The binder covered a surface made mostly of β-strands on a coenzyme Q-binding protein COQ10 START domain-containing protein from an Armatimonadota bacterium. Nonpolar side chains lay among charged ones on this surface, and the 81-residue minibinder met them with its own strands and a loop.

Target sequence: MPRIRASIDIHAPIEHVYAFCTNPLNMPRIFPRDVTVEVMKEPVQPLQAGAEIVLRFQRGPVSCIWESLVTACEPLFLFEDIQVRGPMKRWLSRHYFEKITEGTRVLHVIDYQFHFGALGRICGLMAVDPILRGIFNHAHRATKEVCEQDWRAQESGAGR

Starting binder sequence: MPPAPPDIDDIVDRIREHAGDDDMEDVIRDIREEYGSDVQVFQKGNKIYVRYLDDGEFRYLIIDLDDDDVEEFYDPPRRRR

The two are predicted to dock like this:
């Protein structure tokens, strides 16, 4: 089963980073500009296991609905969700959070499978997988940048 | 002897036997009480998602109540990173 794995160090307190990463309203802010993300169903906050998040992704003329179920929510340690409806055959996303000296380390692990079976359709896998990995590489960099920017803005307001 | 892991075949059988019944909520509650935190069950429409502890790691299976298939959503390898 294919996996995306990223470790990012965010210069902000773990409480801020966890709240940022577990708020679906931040999803539109971290995706590449040619990917529009809408939150279709606003979840009850704070998120708990059993919560449902419904998103719409759009890129040019193509759009899809993505429904996620939160399967684990351990504040400041773990956030886990699966796709229950959407373009993937399988999708398991896990965020692990760890306090470090200069802020917070987030480990994001995604296990996924496309509908084209294992690798029976080589063209589909070779074209779609690099696009997916590129989108999430961007999203991980943007998560760090936006999360840190929000924290710095909050510090400036609070320090006054 | 160490205790056996959750009896997944029994869980699947109990859930499938009550497909289309209005007592599915009771079946799920009984399963949750029997296994505690080792088994979590979520119903979303006509699908039942079972998250279960096996050999120190959580695994998933999906029971489609409209179909005879049970689909395993296999977790990553048991080793830590």

All structures and binding outcomes were predicted from models, not measured. Each step altered the baseline, the best design up to that point.

Step 1 made D38→N, at a binder loop position with no steady target contact. The interface was plausibly as stable as before. Asparagine found no partner either, which probably explained the indifference, and the change was not kept.

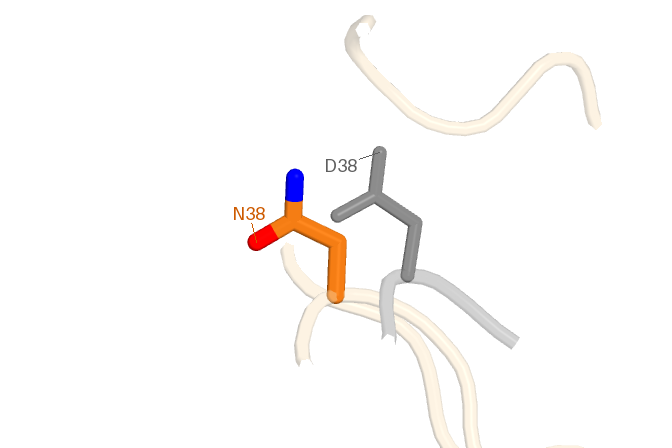
D38→N, with the old side chain gray and the new one orange; target residues, blue in close-ups, were too distant to draw. Each close-up shows one of several predicted models, with close polar atoms joined by dashes; a bond that most other predictions lack is treated as absent in the text.

Step 2 made R51→Q/R81→E. Binder R51, on strand 2, had rested against target T71 and formed a salt bridge with target E80, while loop residue R81 had no lasting contact. Predicted binding dropped sharply, and no reliable bound arrangement emerged. Loss of the salt bridge was a likely cause, although the changes were not separated. Both were discarded.

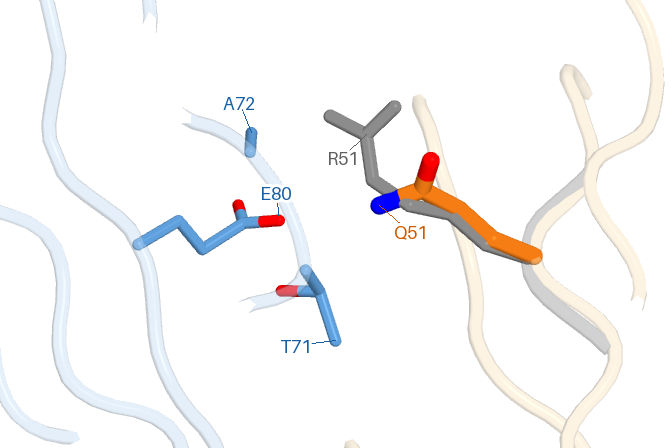
R51→Q laid onto the baseline pose, beside target T71, A72 and E80.

Step 3 made I48→V, at a strand 2 position that did not engage the target. This likely left complex formation unaffected. Valine also stayed out of contact, and binder K44 lost its salt bridge to target E67 at no evident cost. The baseline stood.

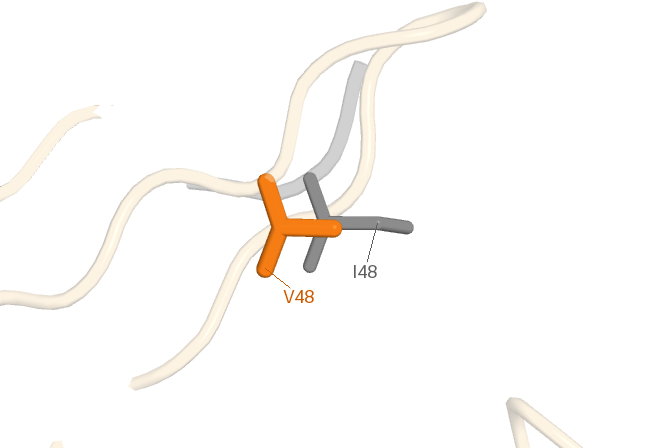
I48→V, with no target residue near enough to draw.

Step 4 made E72→L on strand 4, where the binder backbone had hydrogen-bonded to target R90. In essence, this left predicted binding as it was. Leucine kept the bond, as might be expected of a main-chain interaction, and was not adopted.

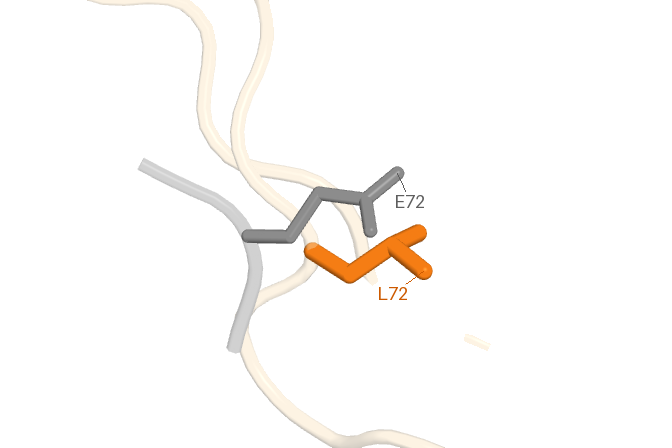
E72→L, with no target residue in drawing range.

Step 5 made F73→M/Y74→W in the loop after strand 4. Binder F73 had packed against target R90, W91 and L92, while Y74 had grazed target M1. The modeled interface was about as stable as before. Methionine lay against target I82 and R90, perhaps offsetting the lost packing, and tryptophan only brushed target M1 and R90. Neither was kept.

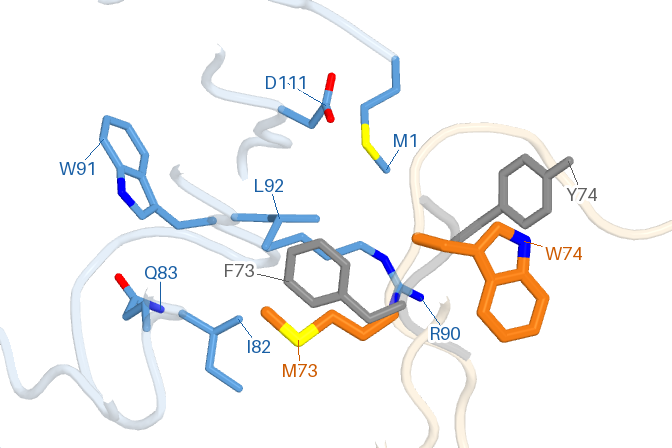
F73→M/Y74→W near target M1, I82, R90, W91 and L92.

Step 6 made F73→Y, adding a hydroxyl to the ring that had touched target R90, W91 and L92. Predicted binding stayed level. Tyrosine contacted target I82, R90 and W91 and hydrogen-bonded to the W91 backbone, while binder K44 gained target L69 and lost its bridge to target E67. Gains and losses may have canceled, and F73 stayed.

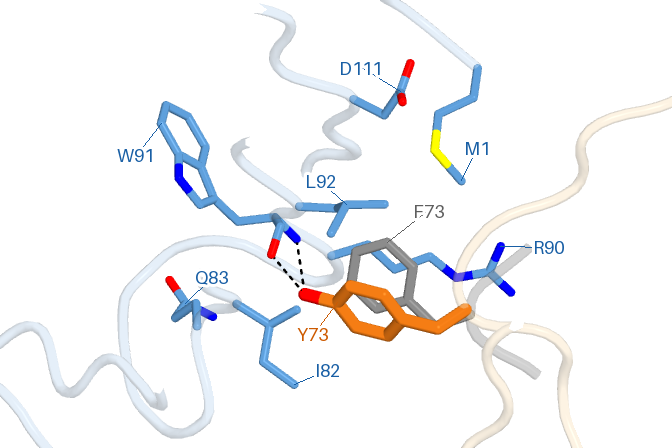
F73→Y near target I82, R90, W91 and L92.

Step 7 made Y49→R/E71→Q. Binder Y49, on strand 2, had covered target L69, I82 and V84, and binder E71, on strand 4, had formed a salt bridge with target R90. The pair likely disfavored complex formation strongly and was dropped. The binder could not be placed with confidence, perhaps because a charge now faced a nonpolar patch, an ion pair was gone, or both.

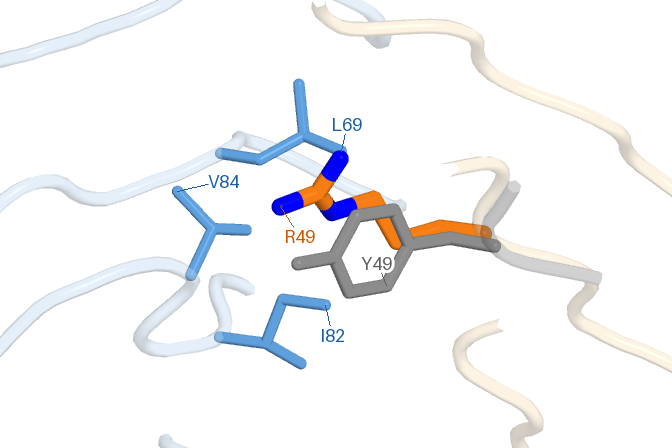
Y49→R beside target L69, I82 and V84.

Step 8 made I8→L in helix 1, at a position without steady target contact. Its effect was to boost predicted binding, and the variant became the baseline. Leucine did not engage the target either, and binder Y49 lost touch with target L69, so the contacts did not explain the gain.

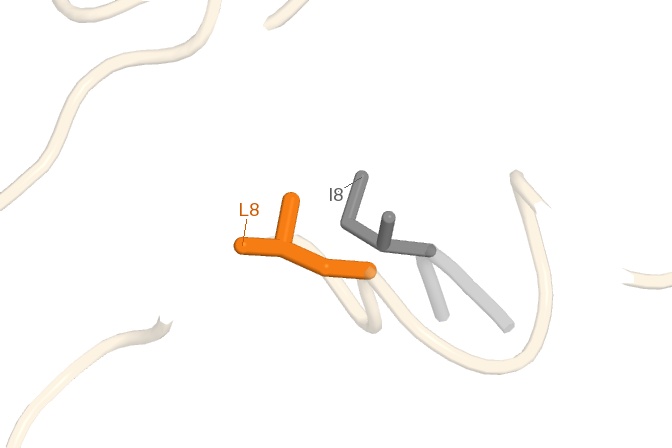
I8→L, with no target residue close enough to show.

Step 9 made R51→K/Y60→F. Binder R51 had touched target T71 and paired with E80. Binder Y60, on strand 3, had hydrogen-bonded to both and packed against them and target I82 and L92. The interface was plausibly less stable, and the baseline stood. Lysine kept the salt bridge and bonded to the target T71 backbone, while phenylalanine kept only the packing. The missing hydroxyl or the replaced arginine could have been responsible.

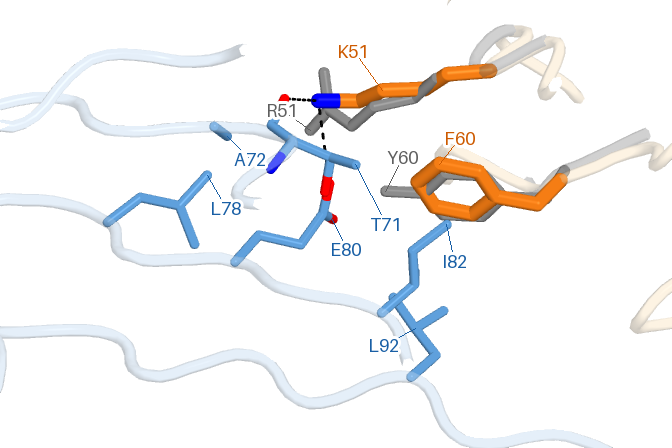
R51→K/Y60→F near target T71, E80, I82 and L92.

Step 10 made F73→Y in the L8 baseline, where the ring had touched only target R90. Predicted binding dropped, and the change was rejected. Tyrosine reached both R90 and L92 on the target, so its contacts gave no clear reason. Comparison with step 6 suggested that its effect depended on the rest of the binder.

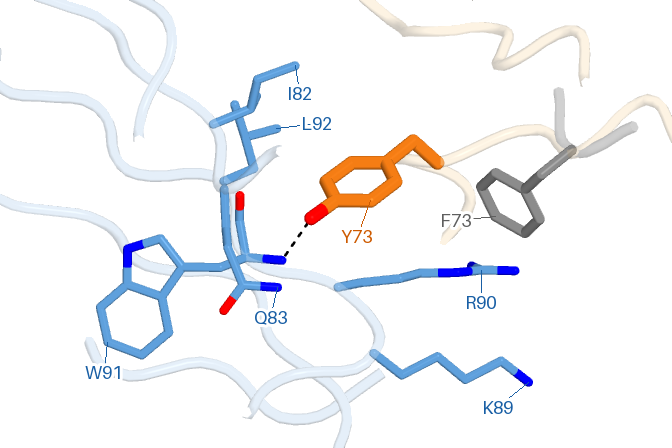
F73→Y, with the old binder laid onto the new pose, near target I82, R90, W91 and L92.

Step 11 made F42→Q/Y49→M. Binder F42, on strand 1, had spanned target A49, G50, L69 and T71, and binder Y49 had covered target I82 and V84. The changes likely disfavored complex formation by a wide margin and were discarded. No dependable pose remained, possibly because flexible chains could not replace two broad rings on this largely nonpolar surface.

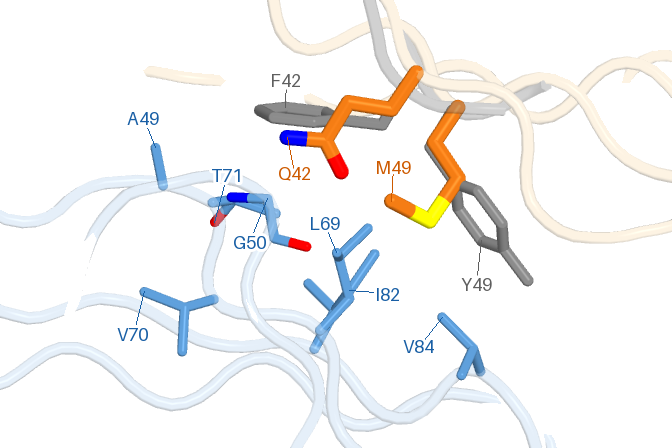
F42→Q/Y49→M laid onto the baseline pose, near target A49, G50, L69, T71, I82 and V84.

Step 12 made F42→I/F73→L, replacing the binder rings that had lain on the patch around target G50 and on target R90. The result was a large reduction in predicted binding, and neither change was kept. The model settled on no convincing complex, suggesting that nonpolar character alone was insufficient at one or both sites.

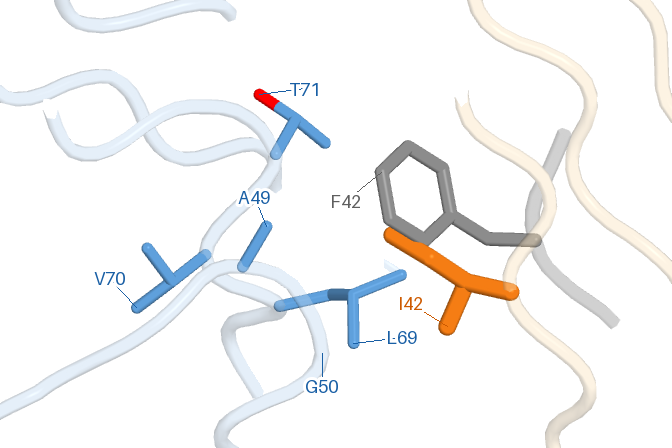
F42→I beside target A49, G50, L69, V70 and T71.

Step 13 made Y60→K/F73→L. Binder Y60 had supplied packing and hydrogen bonds around target T71 and E80, and F73 had leaned on target R90. The modeled interface was far less stable, and the baseline stood. New contacts could not be assigned reliably. Lysine might have complemented target E80, but losing one or both rings apparently mattered more.

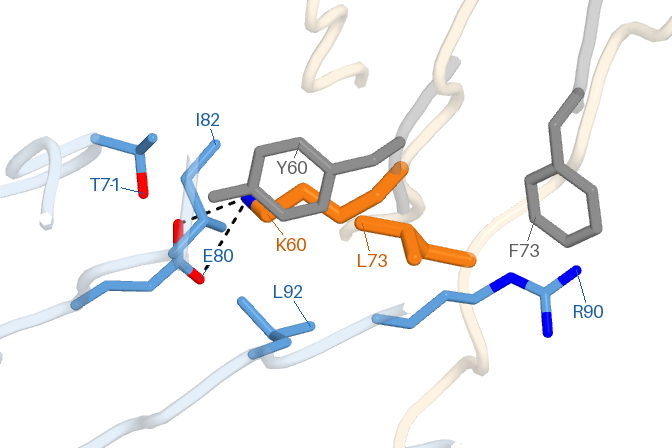
Y60→K/F73→L near target T71, E80, I82, R90 and L92.

Step 14 made Y49→L/F73→E, at binder positions that had touched target I82 and V84, and target R90, respectively. Predicted binding fell steeply, and the pair was rejected. No trustworthy pose was found, although glutamate could in principle pair with target R90. Lost aromatic packing was again a possible cause.

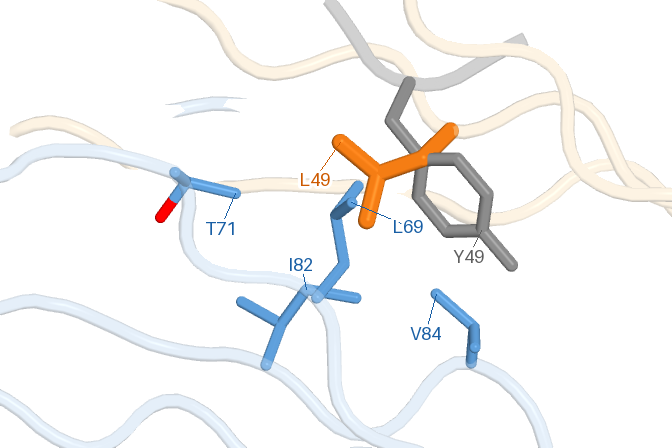
Y49→L beside target L69, T71, I82 and V84.

Step 15 made R51→Y alone, replacing the binder's partner for target T71 and E80. This likely disfavored complex formation strongly, and arginine stayed. The binder's placement became uncertain. Together with steps 2 and 9, this suggested a need for positive charge opposite target E80, although the ring's bulk may also have interfered.

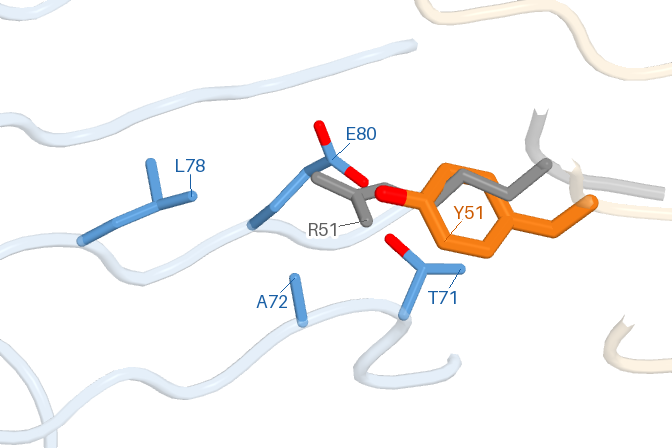
R51→Y beside target T71, A72, L78 and E80.

Step 16 made Y60→H/P76→R. Binder Y60 had contacted target T71, E80, I82 and L92, while loop residue P76 had no steady partner in this baseline. The net effect was to boost predicted binding, and both changes were carried forward. Histidine kept a hydrogen bond to target E80 and packing with L92, and R76 made no lasting contact. Binder Y49, R51 and E71 gained packing against target L69, E80 and R90, respectively. The smaller ring may have let its neighbors settle closer, but neither change was tested alone.

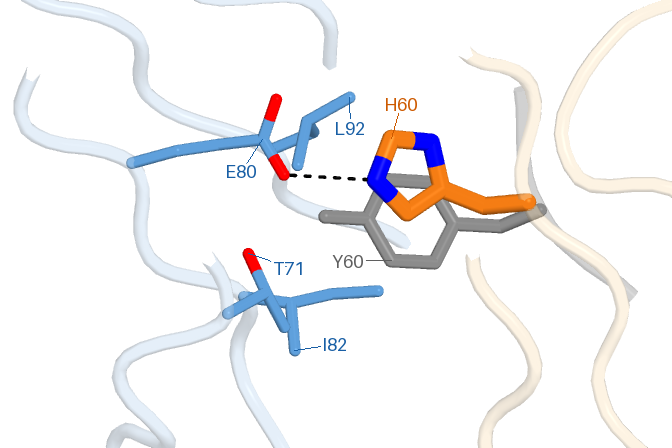
Y60→H beside target T71, E80, I82 and L92.

Step 17 made F42→I/F73→Y. Binder F42 had covered target A49, G50, L69 and T71. Binder F73 by now lay among target M1, I82, R90, W91, L92 and D111, with a backbone hydrogen bond to R90. The interface was plausibly less stable, and the pair was dropped. Isoleucine missed target T71, and tyrosine lost target M1, D111 and the R90 bond while bonding to the target Q83 backbone. Binder E71 also lost its salt bridge. Such losses probably outweighed new packing by binder R51 and H60.

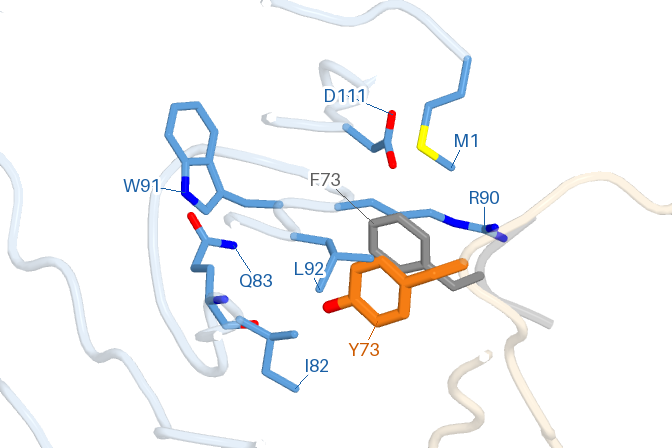
F73→Y among target M1, I82, Q83, R90, W91, L92 and D111.

Step 18 made Q40→N/I48→V. Binder Q40, on strand 1, had only skimmed target T71, and I48 had no steady contact. Predicted binding rose, and both changes entered the baseline. Asparagine grazed target A49, and valine remained out of contact. Binder R51 gained packing with target A72, and binder D75 formed a salt bridge with target R90, so the benefit was probably indirect. I48→V had been neutral in step 3, but its share in this different background was unknown.

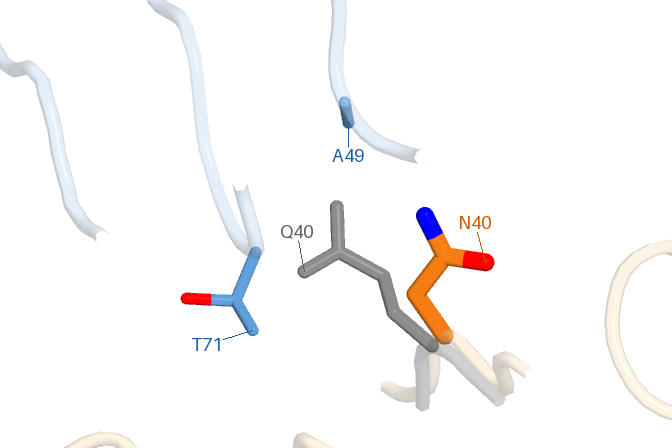
Q40→N beside target A49 and T71.

The best design carried I8→L/Q40→N/I48→V/Y60→H/P76→R. It was predicted to bind far better than the starting binder, with moderate confidence in its modeled interface.

Final binder sequence: MPPAPPDLDDIVDRIREHAGDDDMEDVIRDIREEYGSDVNVFQKGNKVYVRYLDDGEFRHLIIDLDDDDVEEFYDRPRRRR

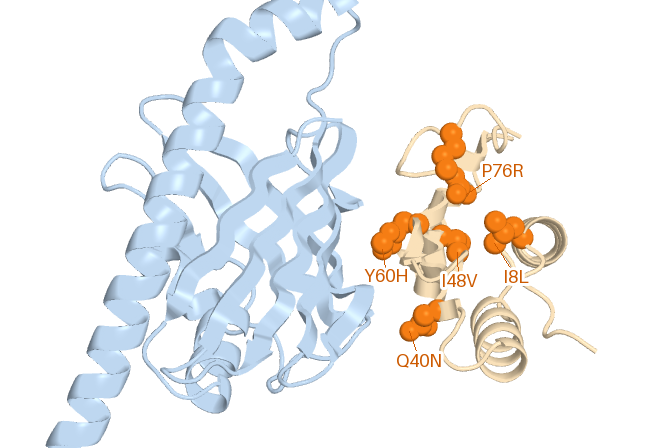
The final complex, with the target pale blue, the binder pale orange and the side chains that differed from the start as orange spheres.

The predictions favored a binder with aromatic rings over the target's nonpolar patches: F42 over target A49, G50, L69 and T71, Y49 over target L69, I82 and V84, and F73 against target R90, W91 and L92. Target E80 was best served by a positive residue at binder position 51 and a hydrogen-bonding ring at 60. Complementary charges completed the interface, with binder K44 facing target E52, and binder E71 and D75 facing target R90.

The changes to avoid were removing the charge at binder position 51 and giving up the rings at 42, 49 or 60, although those rings were removed only in paired changes. Position 73 tolerated methionine or tyrosine in the starting binder, but later predictions preferred phenylalanine.